# Substitutions in a minibinder against a bacterial cupin

The target is a bacterial cupin type-2 domain-containing protein, or possibly one domain of it.

Target sequence: MNEVPVGKITGRETRDLINGKSVGSRSISLRITDVLPGALCSPGHVHTECEEVIFILSGQGEIKIGEETFPMKVGDAIHLPTGVPHLIRNTGKETMRMACSFSSNDISRDLKSEEGMNF

Starting binder sequence: SLDEDVEEMEEALENEDDPLDAAREALVLFLNFARRENGGGRSVYPLSDDPRALEVIRRAIELSEEAVAEQ

Folding the sequences together gives this model.
């Protein structure tokens, strides 16, 4: 058997609404993230120089922030300070839609993977 | 309090001519609220308990989508 199993490494689609490239934002980004049913947003991430606020628009899931795990449901807002590792999963049968707001105009600049993080 | 923050967010959404600036300002104001709540140990805030706050955030997101669509 020469096939390598394809895990759910990504299970999400993103739309970047606001950032430096899309609309000339200087200090903020907004991304819509759709997490497919059962998907784990692996690897975990840490923001090195910005903060994030996530708004749950539909669906449900869980987020691990540092060592604590919190449920997330429609209407929740989650604050992720700079330097705090986090990991997200969709625990439902439907897409979980998140609006992810960042205090940076270029998300790729400030993101670092936190390997080995799990629930 | 959140009531004061929501009032400021609503004013930003109503008074800014540029939808992107309006949405940005409202989101920054909410970030300041979230920082205060997290300073008290509350990483997750159920906006559903505050329907006015939930609505203003939904409007900010909608304005952001409109701004991108007009590009």
């Amino acid at each position: 058997m020469n096939e390598v199993p394809v895990g759910k490494i990504t299970g999400r689609e993103t739309r970047d609404l606001i950032n430096g490239k899309s609309v000339g934002s200087r200090s903020i980004s907004l991304r819509i993230t759709d997490v497919l049913p059962g998907a784990l947003c692996s690897p975990g991430h840490v923001h090195t120089e910005c903060e994030e606020v996530i708004f749950i628009l539909s669906g449900q899931g869980e987020i691990k922030i540092g060592e604590e795990t919190f449920p997330m449901k429609v209407g929740d807002a989650i604050h992720l300070p700079t330097g705090v590792p986090h990991l997200i999963r969709n625990t439902g049968k439907e897409t979980m839609r998140m609006a992810c707001s960042f205090s940076s105009n270029d998300i790729s600049r400030d993101l670092k993977s936190e390997e080995g993080m799990n629930f | 309090s959140l009531d004061e923050d929501v009032e400021e967010m609503e004013e930003a959404l109503e008074n800014e001519d540029d939808p992107l600036d309006a949405a940005r300002e409202a989101l920054v104001l909410f970030l300041n609220f979230a920082r205060r709540e997290n300073g008290g140990g509350r990483s997750v805030y159920p906006l559903s308990d505050d329907p006015r706050a939930l609505e203003v955030i939904r409007r900010a997101i909608e304005l952001s989508e409109e701004a991108v669509a007009e590009q």

All structures and changes in binding described here are computational predictions, and none has been confirmed by measurement.

## 1. S64V

S64V, in the binder's helix 3, is predicted to weaken binding greatly. Serine only grazes target I18 and L30, whereas valine rests against both and reaches target L17. More hydrophobic contact might seem helpful, but a branched side chain may crowd this spot, and valine is a relatively poor helix former. The starting design remains the running best.

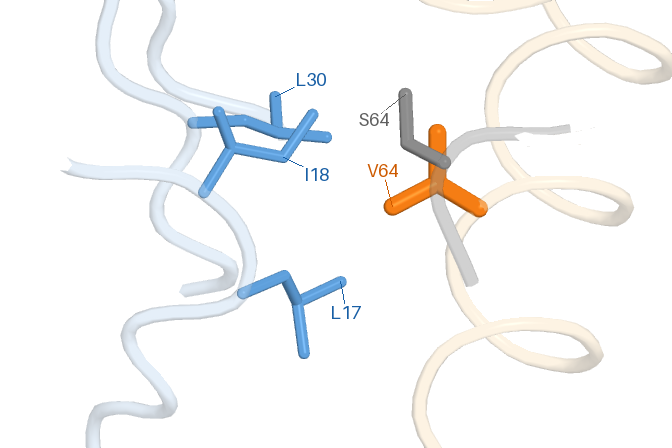
S64V is shown with target L17, I18 and L30, with the old side chain gray, the new one orange and target residues blue. Throughout, dashed lines are the polar contacts of just the one model drawn; the text follows the consensus of the predictions, so the two can differ.

## 2. S64A

With S64A, the variant is expected to be a stronger binder. Like serine, alanine only skims target I18 and L30. Elsewhere, binder L31 and A34 gain contact with target V53 and binder L54 with target F55, while binder L27 leaves F55. Alanine probably helps by favoring the helix and removing a hydroxyl from nonpolar surroundings without adding bulk. S64A is carried forward.

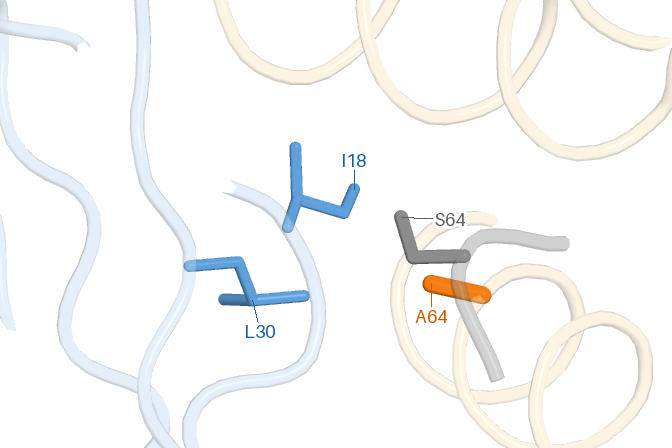
S64A is shown with target I18 and L30.

## 3. R24E

Predicted binding is improved by R24E, in helix 2. Arginine lies against target I28. Glutamate keeps that contact and forms hydrogen bonds to target S25 and S27, although binder V28 loses touch with I28. A carboxylate is a good acceptor for serine hydroxyls, which plausibly explains the gain at this polar loop. R24E joins S64A in the running best.

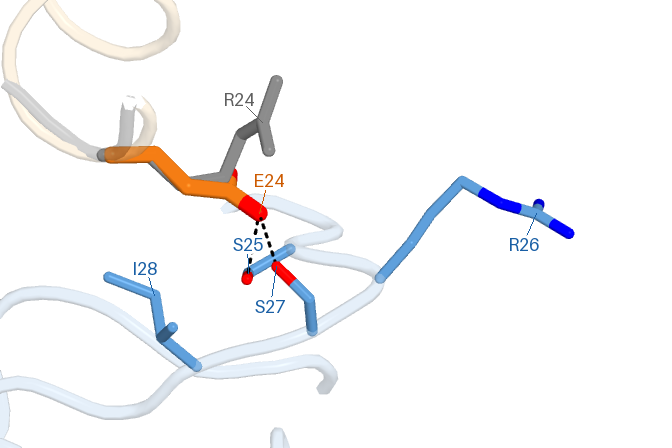
R24E is shown with target S25, R26, S27 and I28.

## 4. R58E

R58E, in helix 3, makes the variant far inferior by the score. Arginine lies against the ring of target F55, which the shorter glutamate hardly reaches. Binder E24 also trades its hydrogen bond to target S25 for one to the backbone of target R26. A long, positive side chain probably suits the aromatic ring better than a carboxylate does. R58 stays.

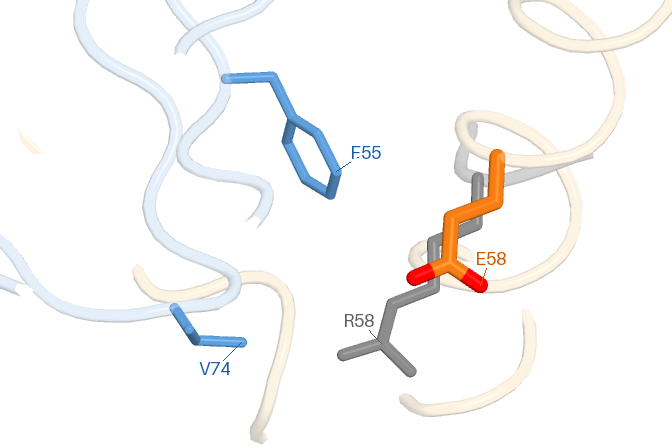
R58E is shown with target F55 and V74.

## 5. L31Y/I61L

The pair L31Y/I61L is expected to give a much weaker binder. In the running best, binder L31 in helix 2 contacts target V53 and S103, and binder I61 in helix 3 contacts target F55, L57 and A99. The variant cannot be placed reliably on the target, so its contacts are unknown. Either tyrosine's bulk or leucine's different branching could spoil the fit, and both are dropped.

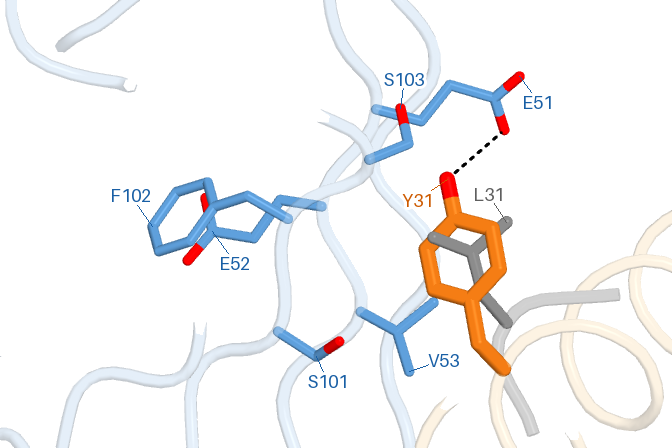
L31Y is shown with target E51, E52, V53, S101, F102 and S103.

## 6. A34H/S43L

Predicted binding is sharply reduced by A34H/S43L. In helix 2, alanine touches target V53 and H79, but histidine keeps only V53. In the binder's loop, leucine preserves serine's backbone hydrogen bond to target H79 and adds contact with target I65, F70 and P81. Histidine may be too large for its site, though the two effects cannot be separated. Neither substitution is kept.

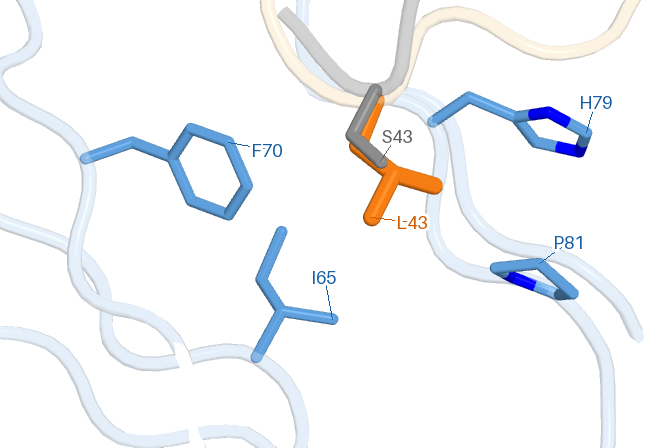
S43L is shown with target I65, F70, H79 and P81.

## 7. R35T

R35T, in helix 2, is predicted to weaken binding substantially. Arginine rests on target E51 and H79 and forms a salt bridge with E51. Threonine, short and uncharged, retains only the contact with H79. The missing charge pair is the likely cause, and new contacts elsewhere do not appear to compensate. The running best keeps R35.

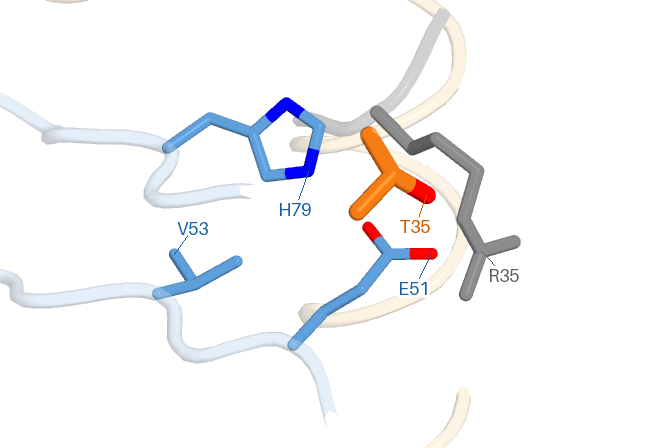
R35T is shown with target E51, V53 and H79.

## 8. A34E

The A34E variant is far inferior by the score. Glutamate still touches target V53 but loses alanine's contact with target H79, and the neighboring binder R35 no longer lies snugly against target E51 and H79. This suggests that a larger, charged side chain disturbs the close approach of helix 2. Alanine is retained.

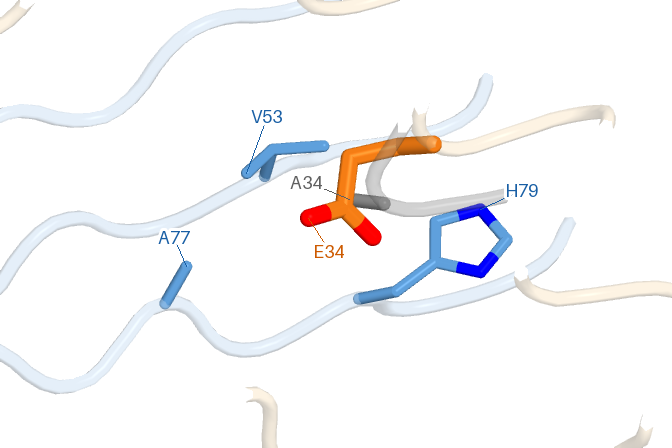
A34E is shown with target V53, A77 and H79.

## 9. L31I/Y45T

Together, L31I/Y45T are predicted to strengthen binding. At binder position 31, isoleucine keeps leucine's contact with target V53 and exchanges target S103 for E51 and S101. In the binder's strand, threonine makes the same backbone hydrogen bond to target A77 as tyrosine, while binder L47 loses contact with A77.

Isoleucine may fit the surface better, and threonine generally favors strands, but neither is tested alone. Both enter the running best alongside R24E and S64A.

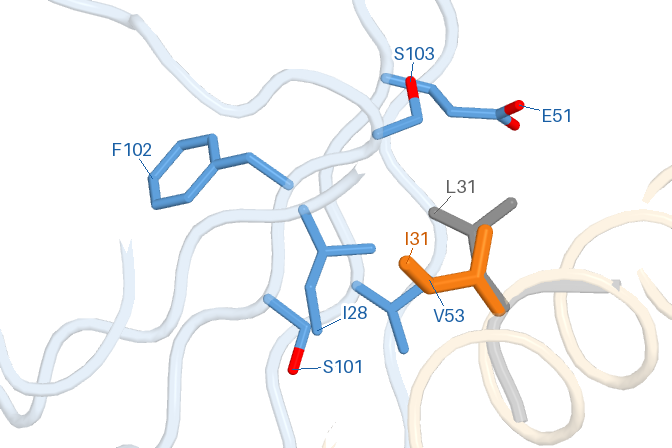
L31I is shown with target I28, E51, V53, S101, F102 and S103.

## 10. A64F

A64F is expected to make a far weaker binder. In the running best, alanine now sits against target I18, and phenylalanine finds no additional partner. Helix 2 meanwhile loses contacts between binder E24, L27 and F30 and target S25, I28 and V53, respectively. As with valine, extra bulk here probably shifts the binder on the target. A64 stays.

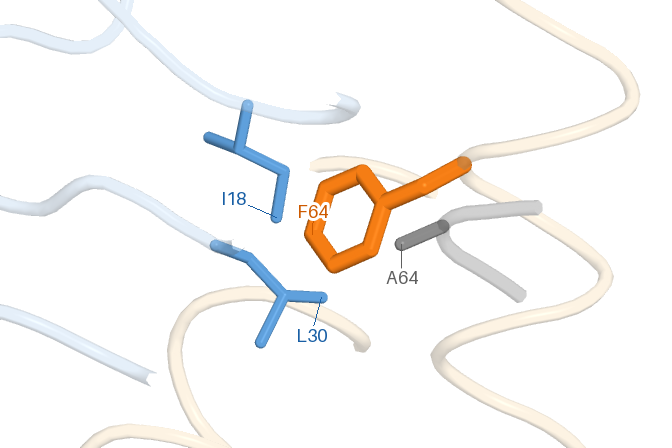
A64F is shown with target I18 and L30.

## 11. I57A

Predicted binding is greatly reduced by I57A, in helix 3. Both side chains touch target F55, and binder I31 loses contact with target E51. These changes explain little, but a methyl group may leave empty a hydrophobic space that isoleucine fills, at the interface or within the binder. The substitution is not kept.

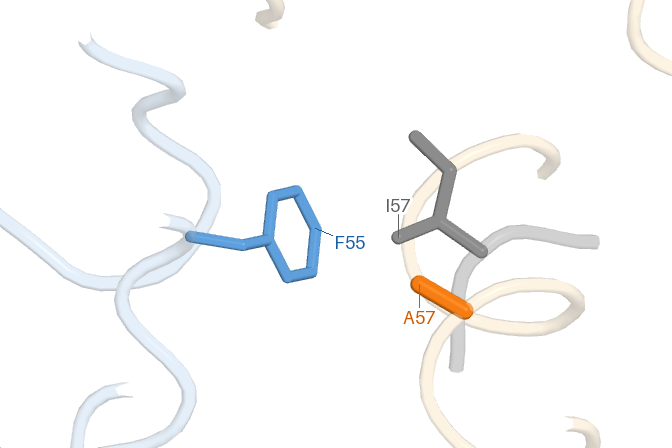
I57A is shown with target F55.

## 12. F30Y

By the score, F30Y in helix 2 is far inferior. Either ring lies against target V53, F55 and A77, though with tyrosine, binder I31 parts from target E51 and binder A34 from target H79. The added hydroxyl probably fits poorly in this nonpolar patch, where it makes no hydrogen bond to the target. Phenylalanine remains.

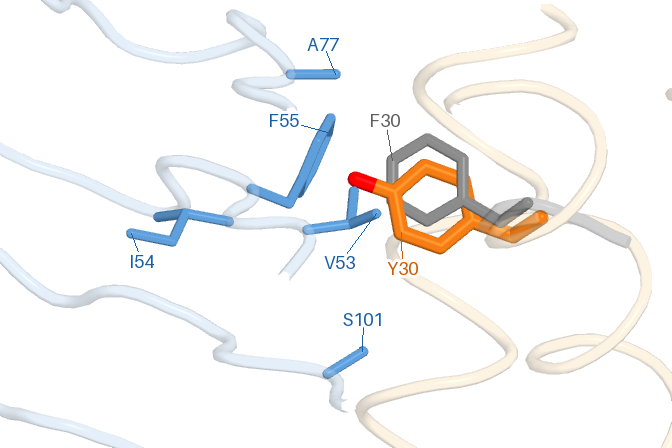
F30Y is shown with target V53, I54, F55, A77 and S101.

## 13. N38H

N38H, in helix 2, leaves predicted binding essentially unchanged. Like asparagine, histidine rests against target H79 and forms a hydrogen bond with it. It also reaches target P81, while binder A34 loses contact with H79. Either polar side chain seems able to serve here, and the running best keeps asparagine.

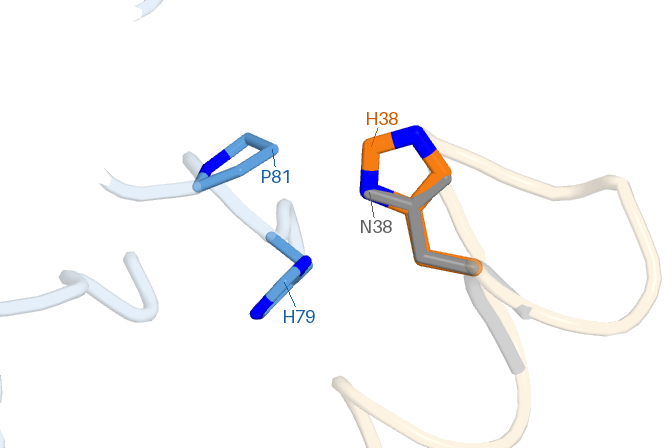
N38H is shown with target H79 and P81.

## 14. A34S/I57A

The A34S/I57A variant is expected to be a much weaker binder. No reliable arrangement emerges to show what becomes of the contacts of binder A34 with target V53 and H79, or of binder I57 with target F55. Since I57A alone already fares very poorly, the effect of serine cannot be judged. Both are discarded.

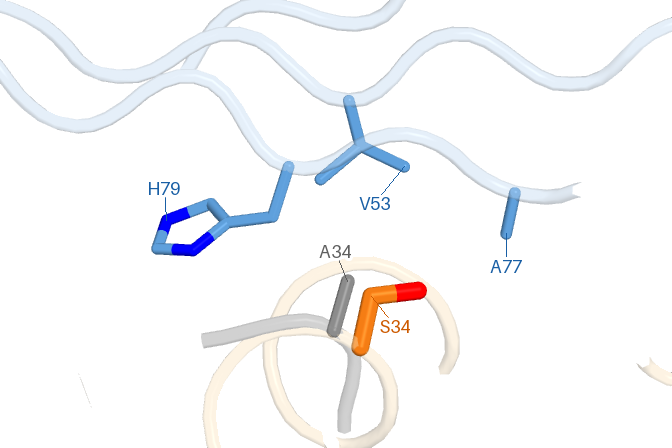
A34S is shown with target V53, A77 and H79.

## 15. P46S

P46S, in the binder's strand, is predicted to weaken binding. Proline only brushes target K73, G75 and D76. Serine forms a hydrogen bond to K73, but binder L54 loses contact with G75. Proline's rigidity may be worth more than the new bond, because it could hold the backbone in shape for pairing with the target. P46 stays.

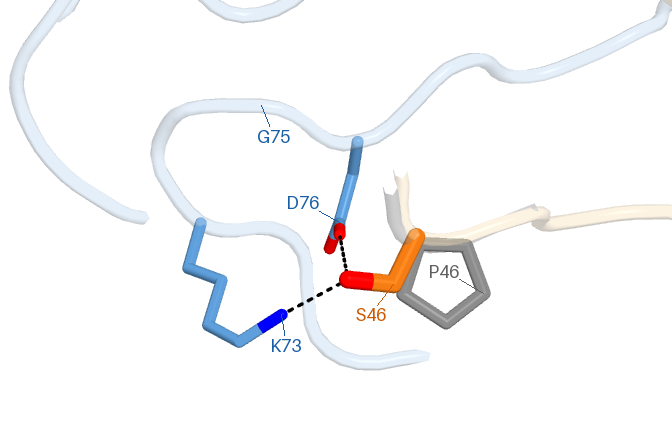
P46S is shown with target K73, G75 and D76.

## 16. R35F

With R35F, predicted binding is severely reduced. Arginine contacts target E51 and H79, whereas the phenylalanine variant has no dependable modelled position. An aromatic ring supplies bulk but cannot form the salt bridge to E51, which probably accounts for the loss. The running best is unchanged.

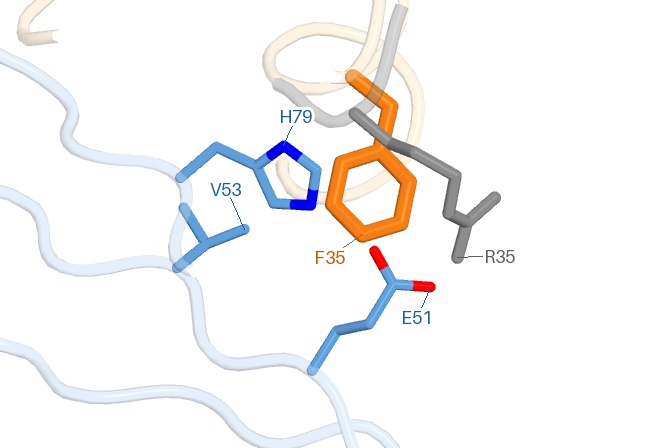
R35F is shown with target E51, V53 and H79.

## 17. R35N

R35N is also far inferior by the score, and its placement is too uncertain to interpret. Asparagine is polar but lacks arginine's length and charge. Taken with threonine and phenylalanine, it suggests that binder position 35 needs a positive group able to reach target E51. Arginine is kept.

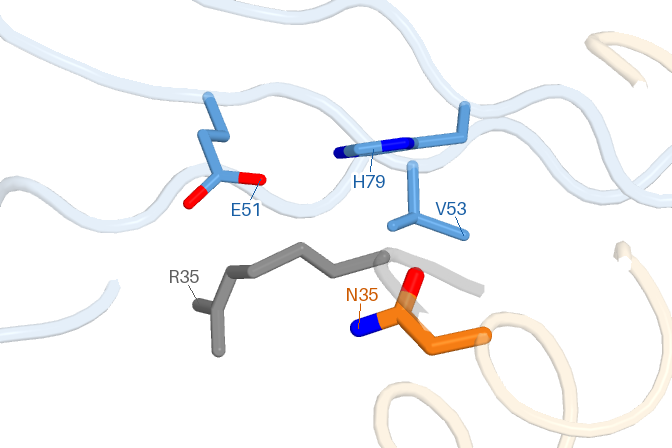
R35N is shown with target E51, V53 and H79.

## 18. L27V/E65K

L27V/E65K is predicted to weaken binding markedly. In helix 2, valine preserves leucine's contacts with target I28 and L30. In helix 3, lysine still touches target L17, but it loses glutamate's salt bridge to target R15 and brings a positive charge near target R97. Charge reversal is a plausible cause, although valine may contribute. Neither is carried forward.

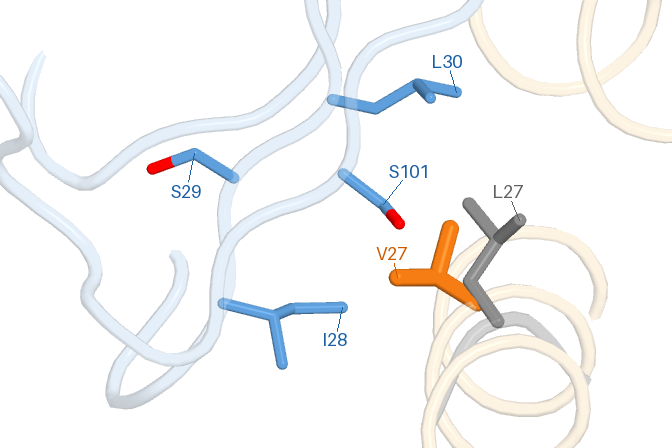
L27V is shown with target I28, S29, L30 and S101.

## 19. I57W

I57W is expected to yield a far weaker binder. Tryptophan keeps isoleucine's contact with target F55 and extends to target A99. However, binder I61 loses A99, and binder L54 loses target G75. The large ring seems to displace its neighbors, so with alanine also faring poorly, the site probably suits an intermediate size. I57 is retained.

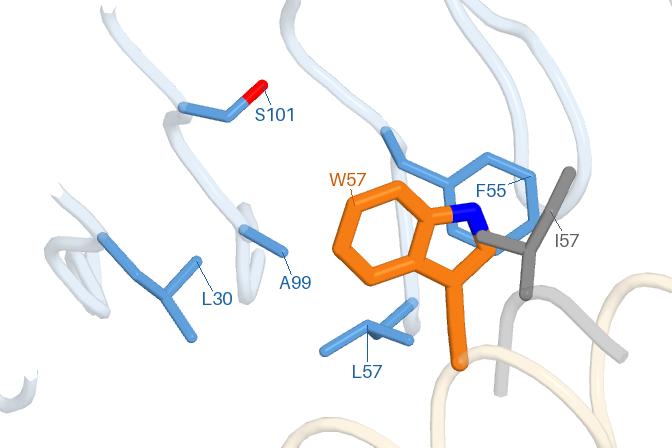
I57W is shown with target L30, F55, L57, A99 and S101.

## The final design

The best design overall carries R24E/L31I/Y45T/S64A. It is expected to be a much stronger binder than the starting design, and its interface is modelled with confidence.

Final binder sequence: SLDEDVEEMEEALENEDDPLDAAEEALVLFINFARRENGGGRSVTPLSDDPRALEVIRRAIELAEEAVAEQ

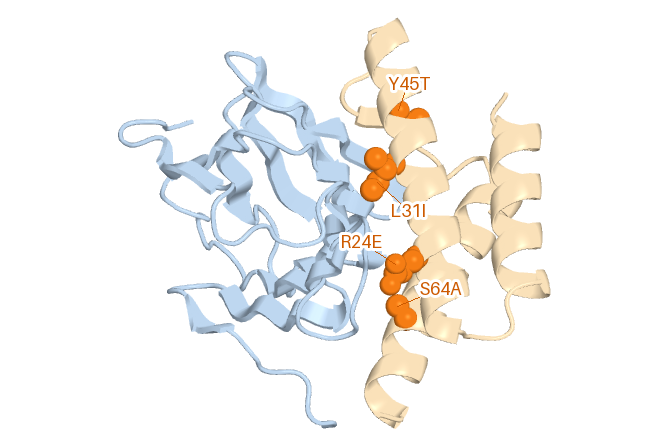
The final complex is shown with the target pale blue, the binder pale orange and the side chains that differ from the start as orange spheres.

## What the predictions favor

The predictions favor closely fitted nonpolar side chains over the target's strands. Binder F30 covers target V53, F55 and A77, with binder I31 also on V53. Binder L54 and I57 meet target F55, and binder I61 meets target L57 and A99. Alanine is the preferred residue among those tried at binder positions 34 and 64.

Polar partners complete the interface. Binder R35 pairs with target E51, binder E65 with target R15, and binder E24 with target S25. Asparagine or histidine at binder position 38 can form a hydrogen bond to target H79. Binder residues 43, 45 and 47 bond through the backbone to target H79, A77 and G75, with proline favored over serine at binder position 46.

In the binder, the predictions argue against added bulk at 34 and 64, a much smaller or larger residue at 57, a hydroxyl on the ring at 30, loss of arginine at 35, glutamate at 58 and, less certainly, lysine at 65. Added contact does not by itself improve predicted binding; on this target, size, charge and backbone shape appear to matter more.